Q: The target is a DJ-1/PfpI family protein from Fusobacterium animalis.

Target sequence: MQLWLNKEQETILNLAVELLKRNILVAGICGATLGLASKGLLDERIHTSNIEFLLTNFVKSYKGIKNYKNDVVAVSDKNLITASSAGSLLWAKYILENLEIFSKTAIESWYKYYNLGISKYYIEFMEKISKEEDS

Starting minibinder: MLSSAQLELQQQIKNNIKLLAELLKKYAGVDVFVVENDEEEEEVEEFFDDDDPNKPKLVIILYSFFDLDFF

Modelled complex:
């Protein structure tokens, strides 16, 4: 639980701060949320993580508890997408939505296929992205 | 040592990142930059030393897994 709080990771975390200032999408999951918290990036953004107490207990500078979402596994707010280790598919869905490359309905079909495994959603996804290319 | 369930979650994260990156590259021409806890500082410096290190790019900042020394 130490890597994102180490000095060697400061360059990467400072990049995240700079990218978010420019409204560029940044996504962090699992232990990365501790590093994001250490840079103040969770203080004024809606966010989540594996468990709230890891932020309050290990990141003394963390002031974001009022914005912590307890009952979700991934959250998107102000170009930052955060997730617990159990939320990687929903996290990926939010990344796709924020990039705005595919339509929301295409992304919903993609998500439903990988979440539920029902083949009609894969077919719908492929049809939707093929139709979008032709238009 | 990570439990069997934690190892599966770690693998799911890696699989979903690969799924996302392949989808974006194939259908949108978007390169995804992935940062893991084990990556060398050299790659970060190379990223900053490009012609325009402030040029917008998609960046995914990945976690290192908890090894949960405390459980």
């Amino acid at each position: 639980m130490q890597l994102w709080l180490n000095k060697e990771q400061e360059t990467i975390l400072n990049l995240a701060v700079e990218l978010l200032k420019r409204n560029i999408l940044v996504a962090g999951i699992c232990g990365a949320t501790l590093g994001l918290a250490s840079k103040g990036l969770l203080d004024e953004r809606i966010h989540t993580s594996n468990i709230e107490f890891l932020l309050t207990n290990f990141v003394k500078s963390y002031k974001g508890i009022k914005n912590y979402k307890n009952d979700v596994v991934a959250v998107s707010d102000k170009n930052l997408i955060t997730a617990s280790s159990a939320g990687s598919l929903l996290w990926a869905k939010y990344i796709l939505e924020n990039l705005e490359i595919f339509s929301k309905t295409a992304i919903e079909s993609w998500y439903k296929y990988y979440n539920l495994g029902i083949s009609k959603y894969y077919i719908e996804f492929m049809e939707k992205i093929s139709k979008e290319e032709d238009s | 040592m990570l439990s069997s369930a934690q190892l599966e979650l770690q693998q799911q994260i890696k699989n979903n990142i690969k799924l996302l990156a392949e989808l974006l590259k194939k259908y949108a021409g978007v390169d995804v930059f992935v940062v893991e806890n084990d990556e060398e500082e050299e790659e970060v410096e190379e990223f900053f030393d490009d012609d325009d290190p402030n040029k917008p790019k998609l960046v995914i900042i990945l976690y290192s897994f908890f090894d949960l020394d405390f459980f």

A: All structures and outcomes here are computed predictions, untested by experiment.

Q: What does replacing the binder's Ile61 with methionine do?

A: Ile61Met is predicted to be harmless. On the binder's strand, isoleucine only grazes target Ala27, while the longer methionine reaches target Trp91 and Ile95. The added hydrophobic contact brings no clear gain, so the starting design remains the best design so far.

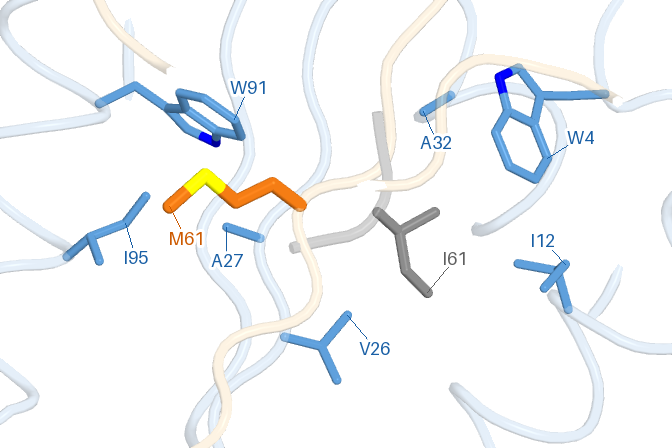
Ile61Met, with the old side chain gray, the new one orange, and target residues including Ala27, Trp91 and Ile95 blue. The close-ups each come from a single predicted structure, whose polar contacts are dashed; some don't hold up in repeat predictions, and the text doesn't count them.

Q: What about Leu19Phe, Phe65Trp and Phe70Ile together?

A: This design is far less likely to bind, by the model. Originally, binder Leu19 rests against target Trp110 and Tyr114, binder Phe65 brushes target Cys30, and binder Phe70 meets target Met1 and Phe58. The altered binder cannot be placed reliably, so there are no new contacts to explain the loss.

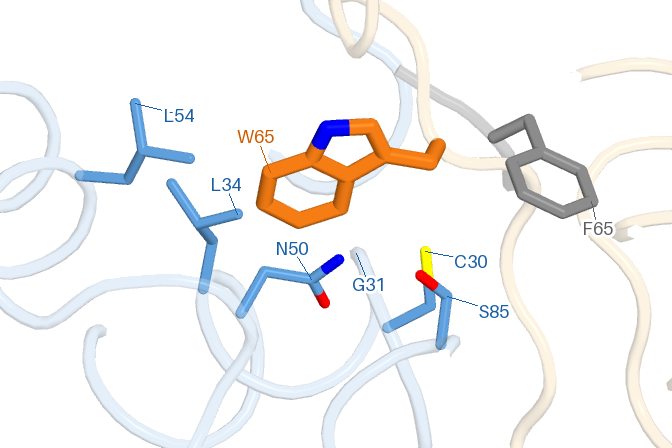
Phe65Trp, with target Cys30, Gly31 and Ser85.

Q: And Tyr63Ala?

A: It is predicted to be harmless. The strand's tyrosine lies against target Ile29, whereas alanine only skims that residue, Trp4 and Ala32. The ring appears dispensable, but removing it gains nothing, so Tyr63 stays.

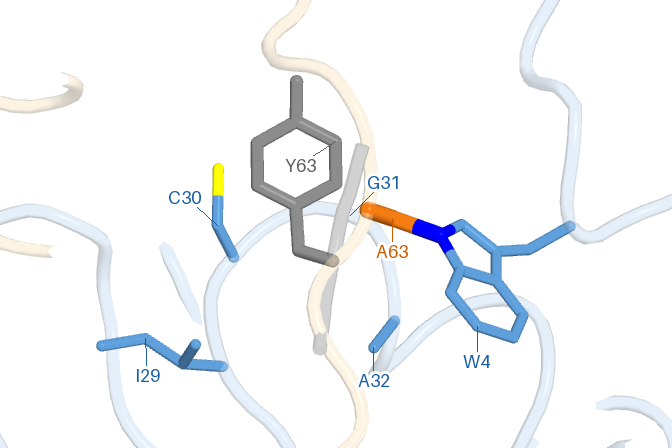
Tyr63Ala, with target Trp4, Ile29 and Ala32.

Q: How does Val35Ile fare?

A: The design is about as likely to bind, by the model, and is not kept. Both branched hydrophobic side chains contact target Ile12 from this loop, so the extra carbon seems to matter little.

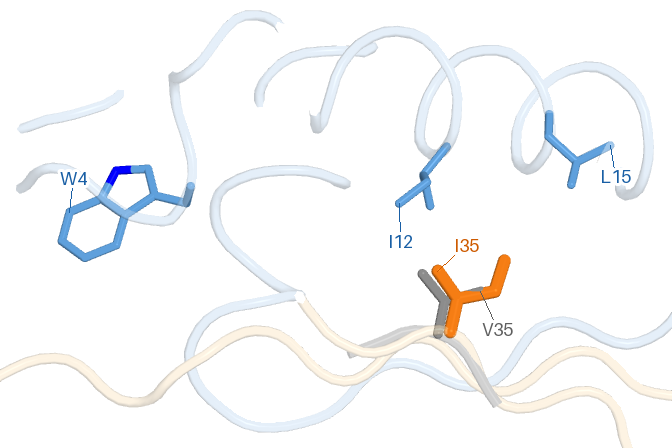
Val35Ile, with target Trp4, Ile12 and Leu15.

Q: What happens with Phe48Tyr?

A: This replacement is predicted to be harmless, and is not carried forward. The ring, on the binder's second helix, moves from target Leu15 to target Leu19, plausibly an even trade of hydrophobic partners.

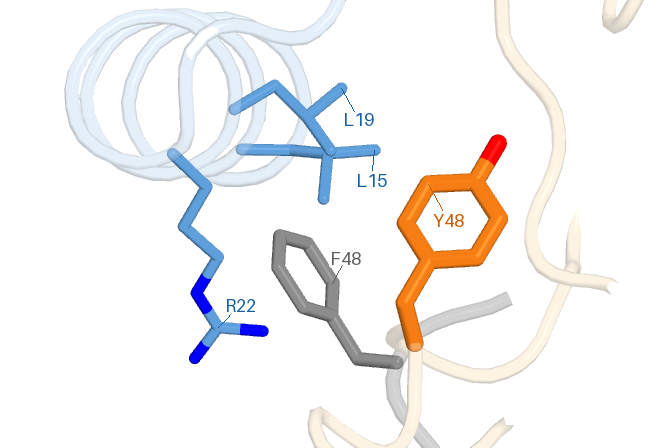
Phe48Tyr, with the old binder overlaid on the new pose beside target Leu15, Leu19 and Arg22.

Q: And Leu24Phe?

A: It is predicted to be harmful. Leucine, on the first helix, sits against target Leu96 and Leu99. Phenylalanine also reaches target Ile95 and Ile101, but binder Val30 loses target Ile101, and binder Asn16 stops packing against target Ser88. The larger ring may disturb the fit of its neighbors.

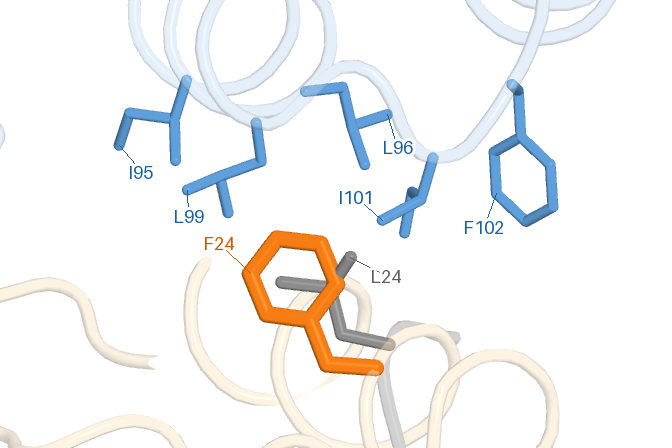
Leu24Phe, with target Ile95, Leu96, Leu99 and Ile101.

Q: What does Tyr27Asn do?

A: By the model, the chance of binding hardly changes, so tyrosine stays. Near the end of the first helix, it covers target Phe102, Met126 and Ile129. The small, polar asparagine keeps only Phe102, suggesting that the other contacts contribute little.

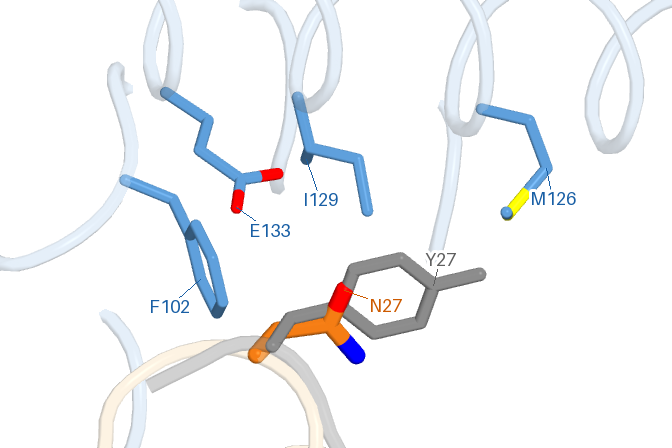
Tyr27Asn, with target Phe102, Met126 and Ile129.

Q: How about Phe47Glu, Leu58Val and Phe70Tyr?

A: Together they are predicted to be harmless, and none is kept. Binder position 47 has no stable target contact either way. Val58 settles against target Leu25, which leucine only brushes, while Tyr70 keeps target Met1 but loses target Phe58.

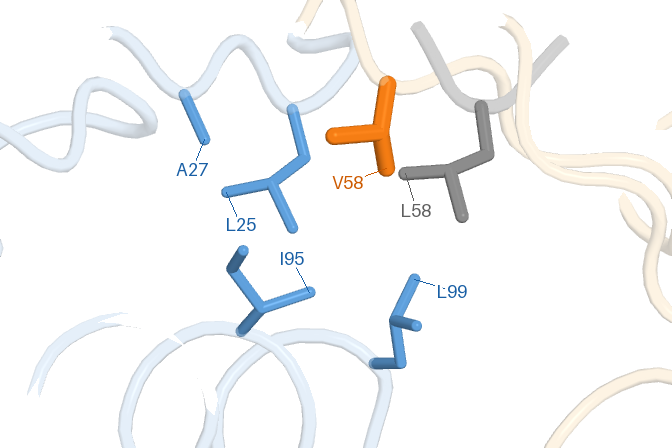
Leu58Val, with target Leu25, Ile95 and Leu99.

Q: And Val59Phe, Phe65Tyr and Phe70Val?

A: The design is no more or less likely to bind, by the model. Binder Val59 grazes target Leu25, whereas phenylalanine contacts target Ile12, Leu15, Leu19 and Val26, with backbone hydrogen bonds to target Leu25 and Ala27. Binder Tyr65 closes on target Cys30, but Val70 gives up target Met1 and Phe58. Gains and losses may cancel, and the starting design stands.

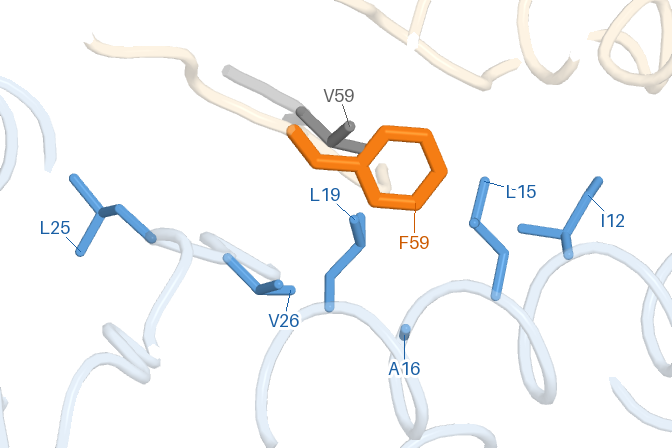
Val59Phe, with target Ile12, Leu15, Leu19 and Val26.

Q: What about Leu19Ile?

A: It is predicted to be harmless, and leucine is retained. Isoleucine has the same size and similar hydrophobicity, and preserves the helix's contacts with target Trp110 and Tyr114.

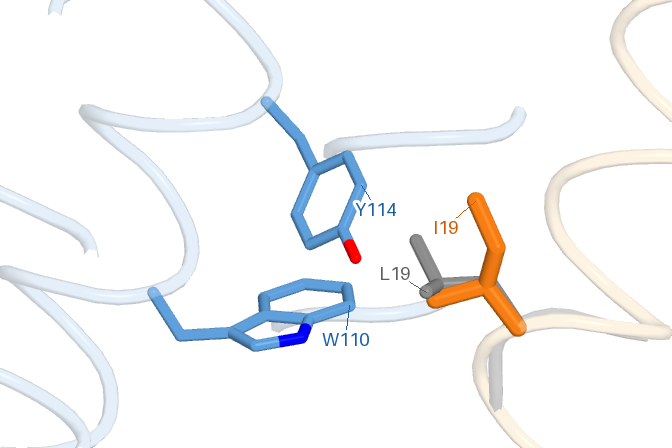
Leu19Ile, with target Trp110 and Tyr114.

Q: What comes of Leu19His, Ala28Gln and Phe48Glu?

A: The combination is predicted to be harmful. Binder His19 keeps target Trp110 and Tyr114 and adds hydrogen bonds to them, but Gln28 loses target Ile101 and Glu48 loses target Leu15. Binder Leu9 and Asn16 also lose packing. Polar groups may suit these hydrophobic surfaces poorly, though no single replacement can be blamed.

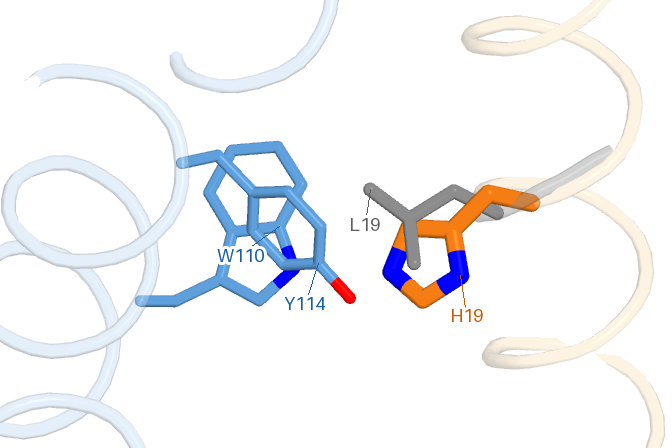
Leu19His, with target Trp110 and Tyr114.

Q: And Gln12Lys?

A: This is predicted to be harmless, and is not adopted. Either side chain on the first helix only just reaches target Ser88, and the new charge finds no evident partner.

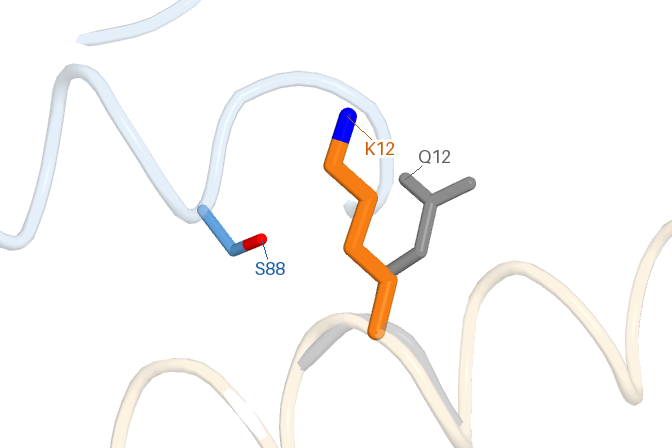
Gln12Lys, with target Ser88.

Q: How do Tyr27Val, Ala28Val and Phe48Tyr fare?

A: This design is less likely to bind, by the model. Binder Val27 keeps only target Phe102, Val28 adds that residue to alanine's contact with target Ile101, and Tyr48 keeps target Leu15 while gaining target Leu19 and a hydrogen bond to target Arg22. These contacts do not explain the decline. Since Phe48Tyr alone is tolerated, valine's poor fit to helices is one possible cause.

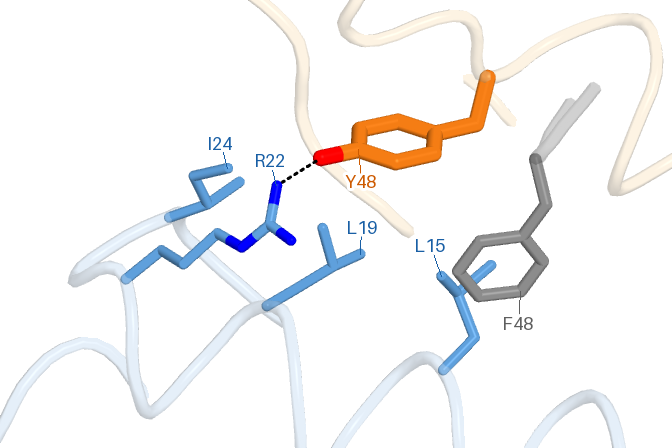
Phe48Tyr, with the old binder overlaid on the new pose near target Leu15, Leu19, Arg22 and Ile24.

Q: What about Leu9Ser, Leu20Ala and Leu23Tyr?

A: They are predicted to be very harmful together. Along the binder's first helix, Ser9 loses target Ala86, and Ala20 gives up leucine's close fit against target Ile95 and Leu96. Binder Tyr23 retains target Phe102, Trp110 and Phe125 but loses Leu96. Eroding this hydrophobic face is the likely cause, although the individual effects cannot be separated.

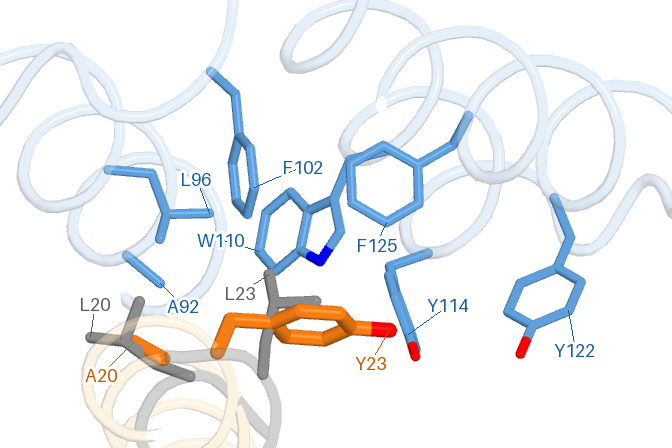
Leu23Tyr and Leu20Ala, with target Ala92, Leu96, Phe102, Trp110 and Phe125.

Q: And Leu58Gln?

A: It is predicted to be helpful, and this becomes the best design so far. In the loop just before the strand, leucine only brushes target Leu25, while glutamine forms a backbone-to-backbone hydrogen bond with it. Binder Lys57 now meets that residue too, and binder Phe48 trades target Leu15 for a backbone hydrogen bond to target Arg22. Because its own bond uses the backbone, glutamine may help indirectly, letting the loop align with the target's strand.

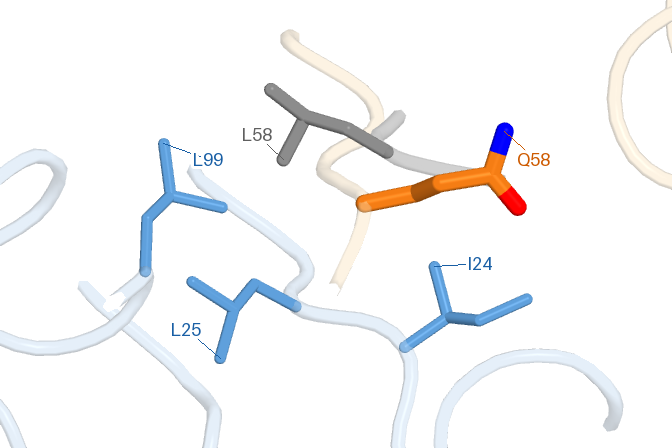
Leu58Gln, with target Ile24, Leu25 and Leu99.

Q: With Gln58 in place, what do Glu39Trp, Leu62Phe and Phe65Tyr do?

A: The design is less likely to bind, by the model. Binder Glu39 only grazes target Ile12, whereas tryptophan lies against target Thr11 and Ile12 and hydrogen bonds to target Gln9. Binder Phe62 keeps leucine's contacts, including target Trp4, and adds target Ile12, Leu13, Ala16 and Val26. Binder Tyr65 loses target Ser85. The added bulk may strain the fit, but no replacement is tested separately.

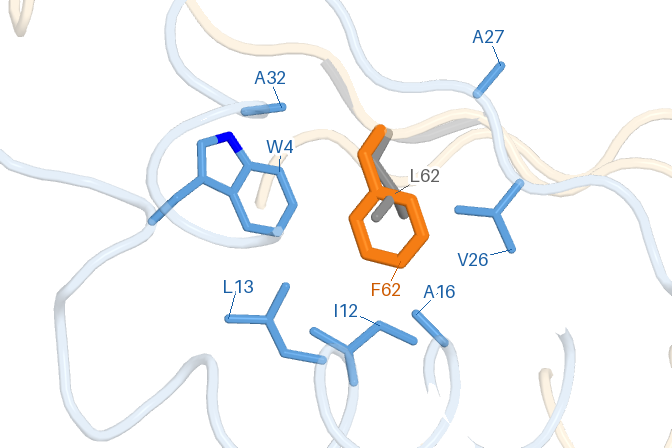
Leu62Phe, with target Trp4, Ile12, Leu13, Ala16 and Val26.

Q: And Leu62Gln alone?

A: It is predicted to be very harmful, so leucine stays. The strand's backbone hydrogen bonds to target Ala27 and Ile29 survive, but the side chain leaves target Trp4 for Ile12. Placing a polar amide in these hydrophobic surroundings probably carries a cost that backbone pairing cannot offset.

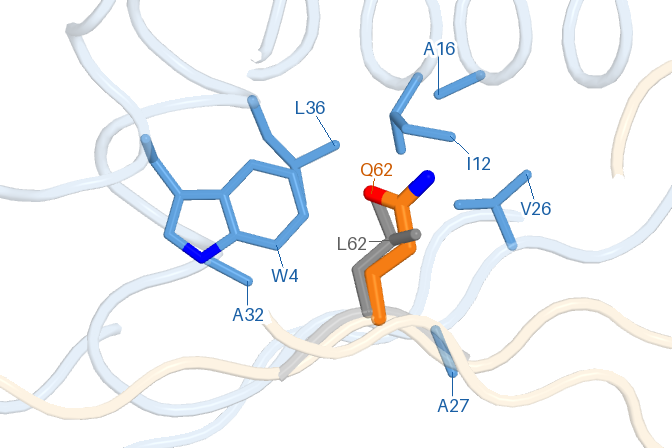
Leu62Gln, with target Trp4, Ile12, Val26 and Ala27.

Q: How about Tyr27Glu, Glu45Lys and Leu68Phe?

A: This design is more likely to bind, by the model, and becomes the best design so far. Binder Glu27 keeps target Phe102 and Ile129, loses Met126, and sits near the like charge of target Glu133. Binder Lys45 and Phe68 retain their predecessors' partners, target Leu15 and Leu54 respectively. These contacts offer no clear explanation. Elsewhere, binder Asp38 gains a hydrogen bond to target Gln9 and binder Ser64 settles against target Gly31, which may help, but the credit belongs to the set.

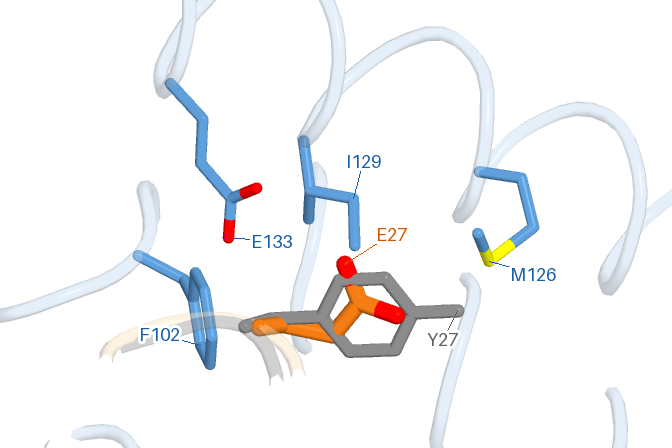
Tyr27Glu, with target Phe102, Met126, Ile129 and Glu133.

Q: What does Asp69Gly do to that design?

A: It is predicted to be harmless, and is not kept. Neither residue makes a lasting target contact from this loop, which may explain why the side chain matters little.

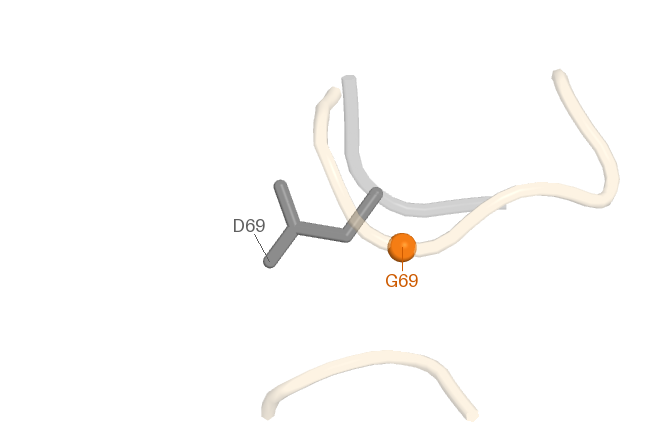
Asp69Gly, with no target residue near enough to be drawn.

Q: Which design is best overall?

A: The one carrying Leu58Gln, Tyr27Glu, Glu45Lys and Leu68Phe. By the model, it is far more likely to bind than the starting design, and its interface is predicted with confidence.

Final sequence: MLSSAQLELQQQIKNNIKLLAELLKKEAGVDVFVVENDEEEEEVKEFFDDDDPNKPKQVIILYSFFDFDFF

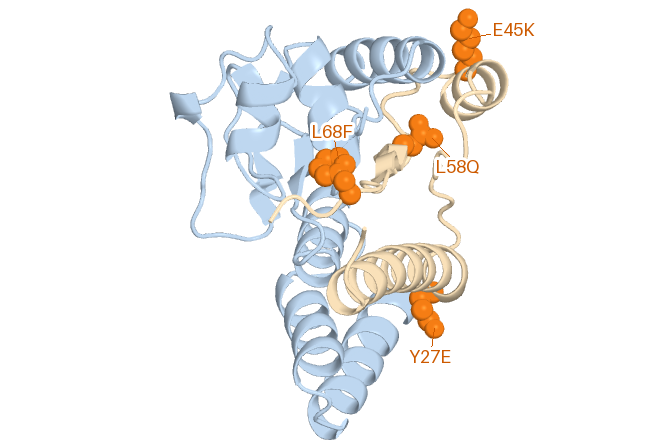
The whole final complex, with the target pale blue, the binder pale orange, and side chains that differ from the start as orange spheres.

Q: What does this target want from a binder?

A: The predictions favor a hydrophobic helix face, with binder Leu9, Ile13, Ile17, Leu19, Leu20, Leu23 and Leu24 covering a target surface that includes Ala86, Trp91, Ile95, Leu96 and Trp110. Medium-sized aliphatic side chains appear to suit it.

They also favor backbone pairing from binder Gln58, Ile60, Leu62 and Ser64 along target Leu25 to Gly31. Glutamine does best of the residues tried at binder position 58, and leucine at 62. Around this core, binder Phe48 rests on target Leu19 and Ile24, and binder Phe66, Phe68 and Phe70 gather around target Leu54. Binder positions 27, 63 and 69 tolerate smaller side chains.

The predictions argue against a polar residue at binder position 62, an aromatic ring at 24, and stripping several leucines from the helix face at once. Extra contact from a larger side chain is not enough to improve predicted binding.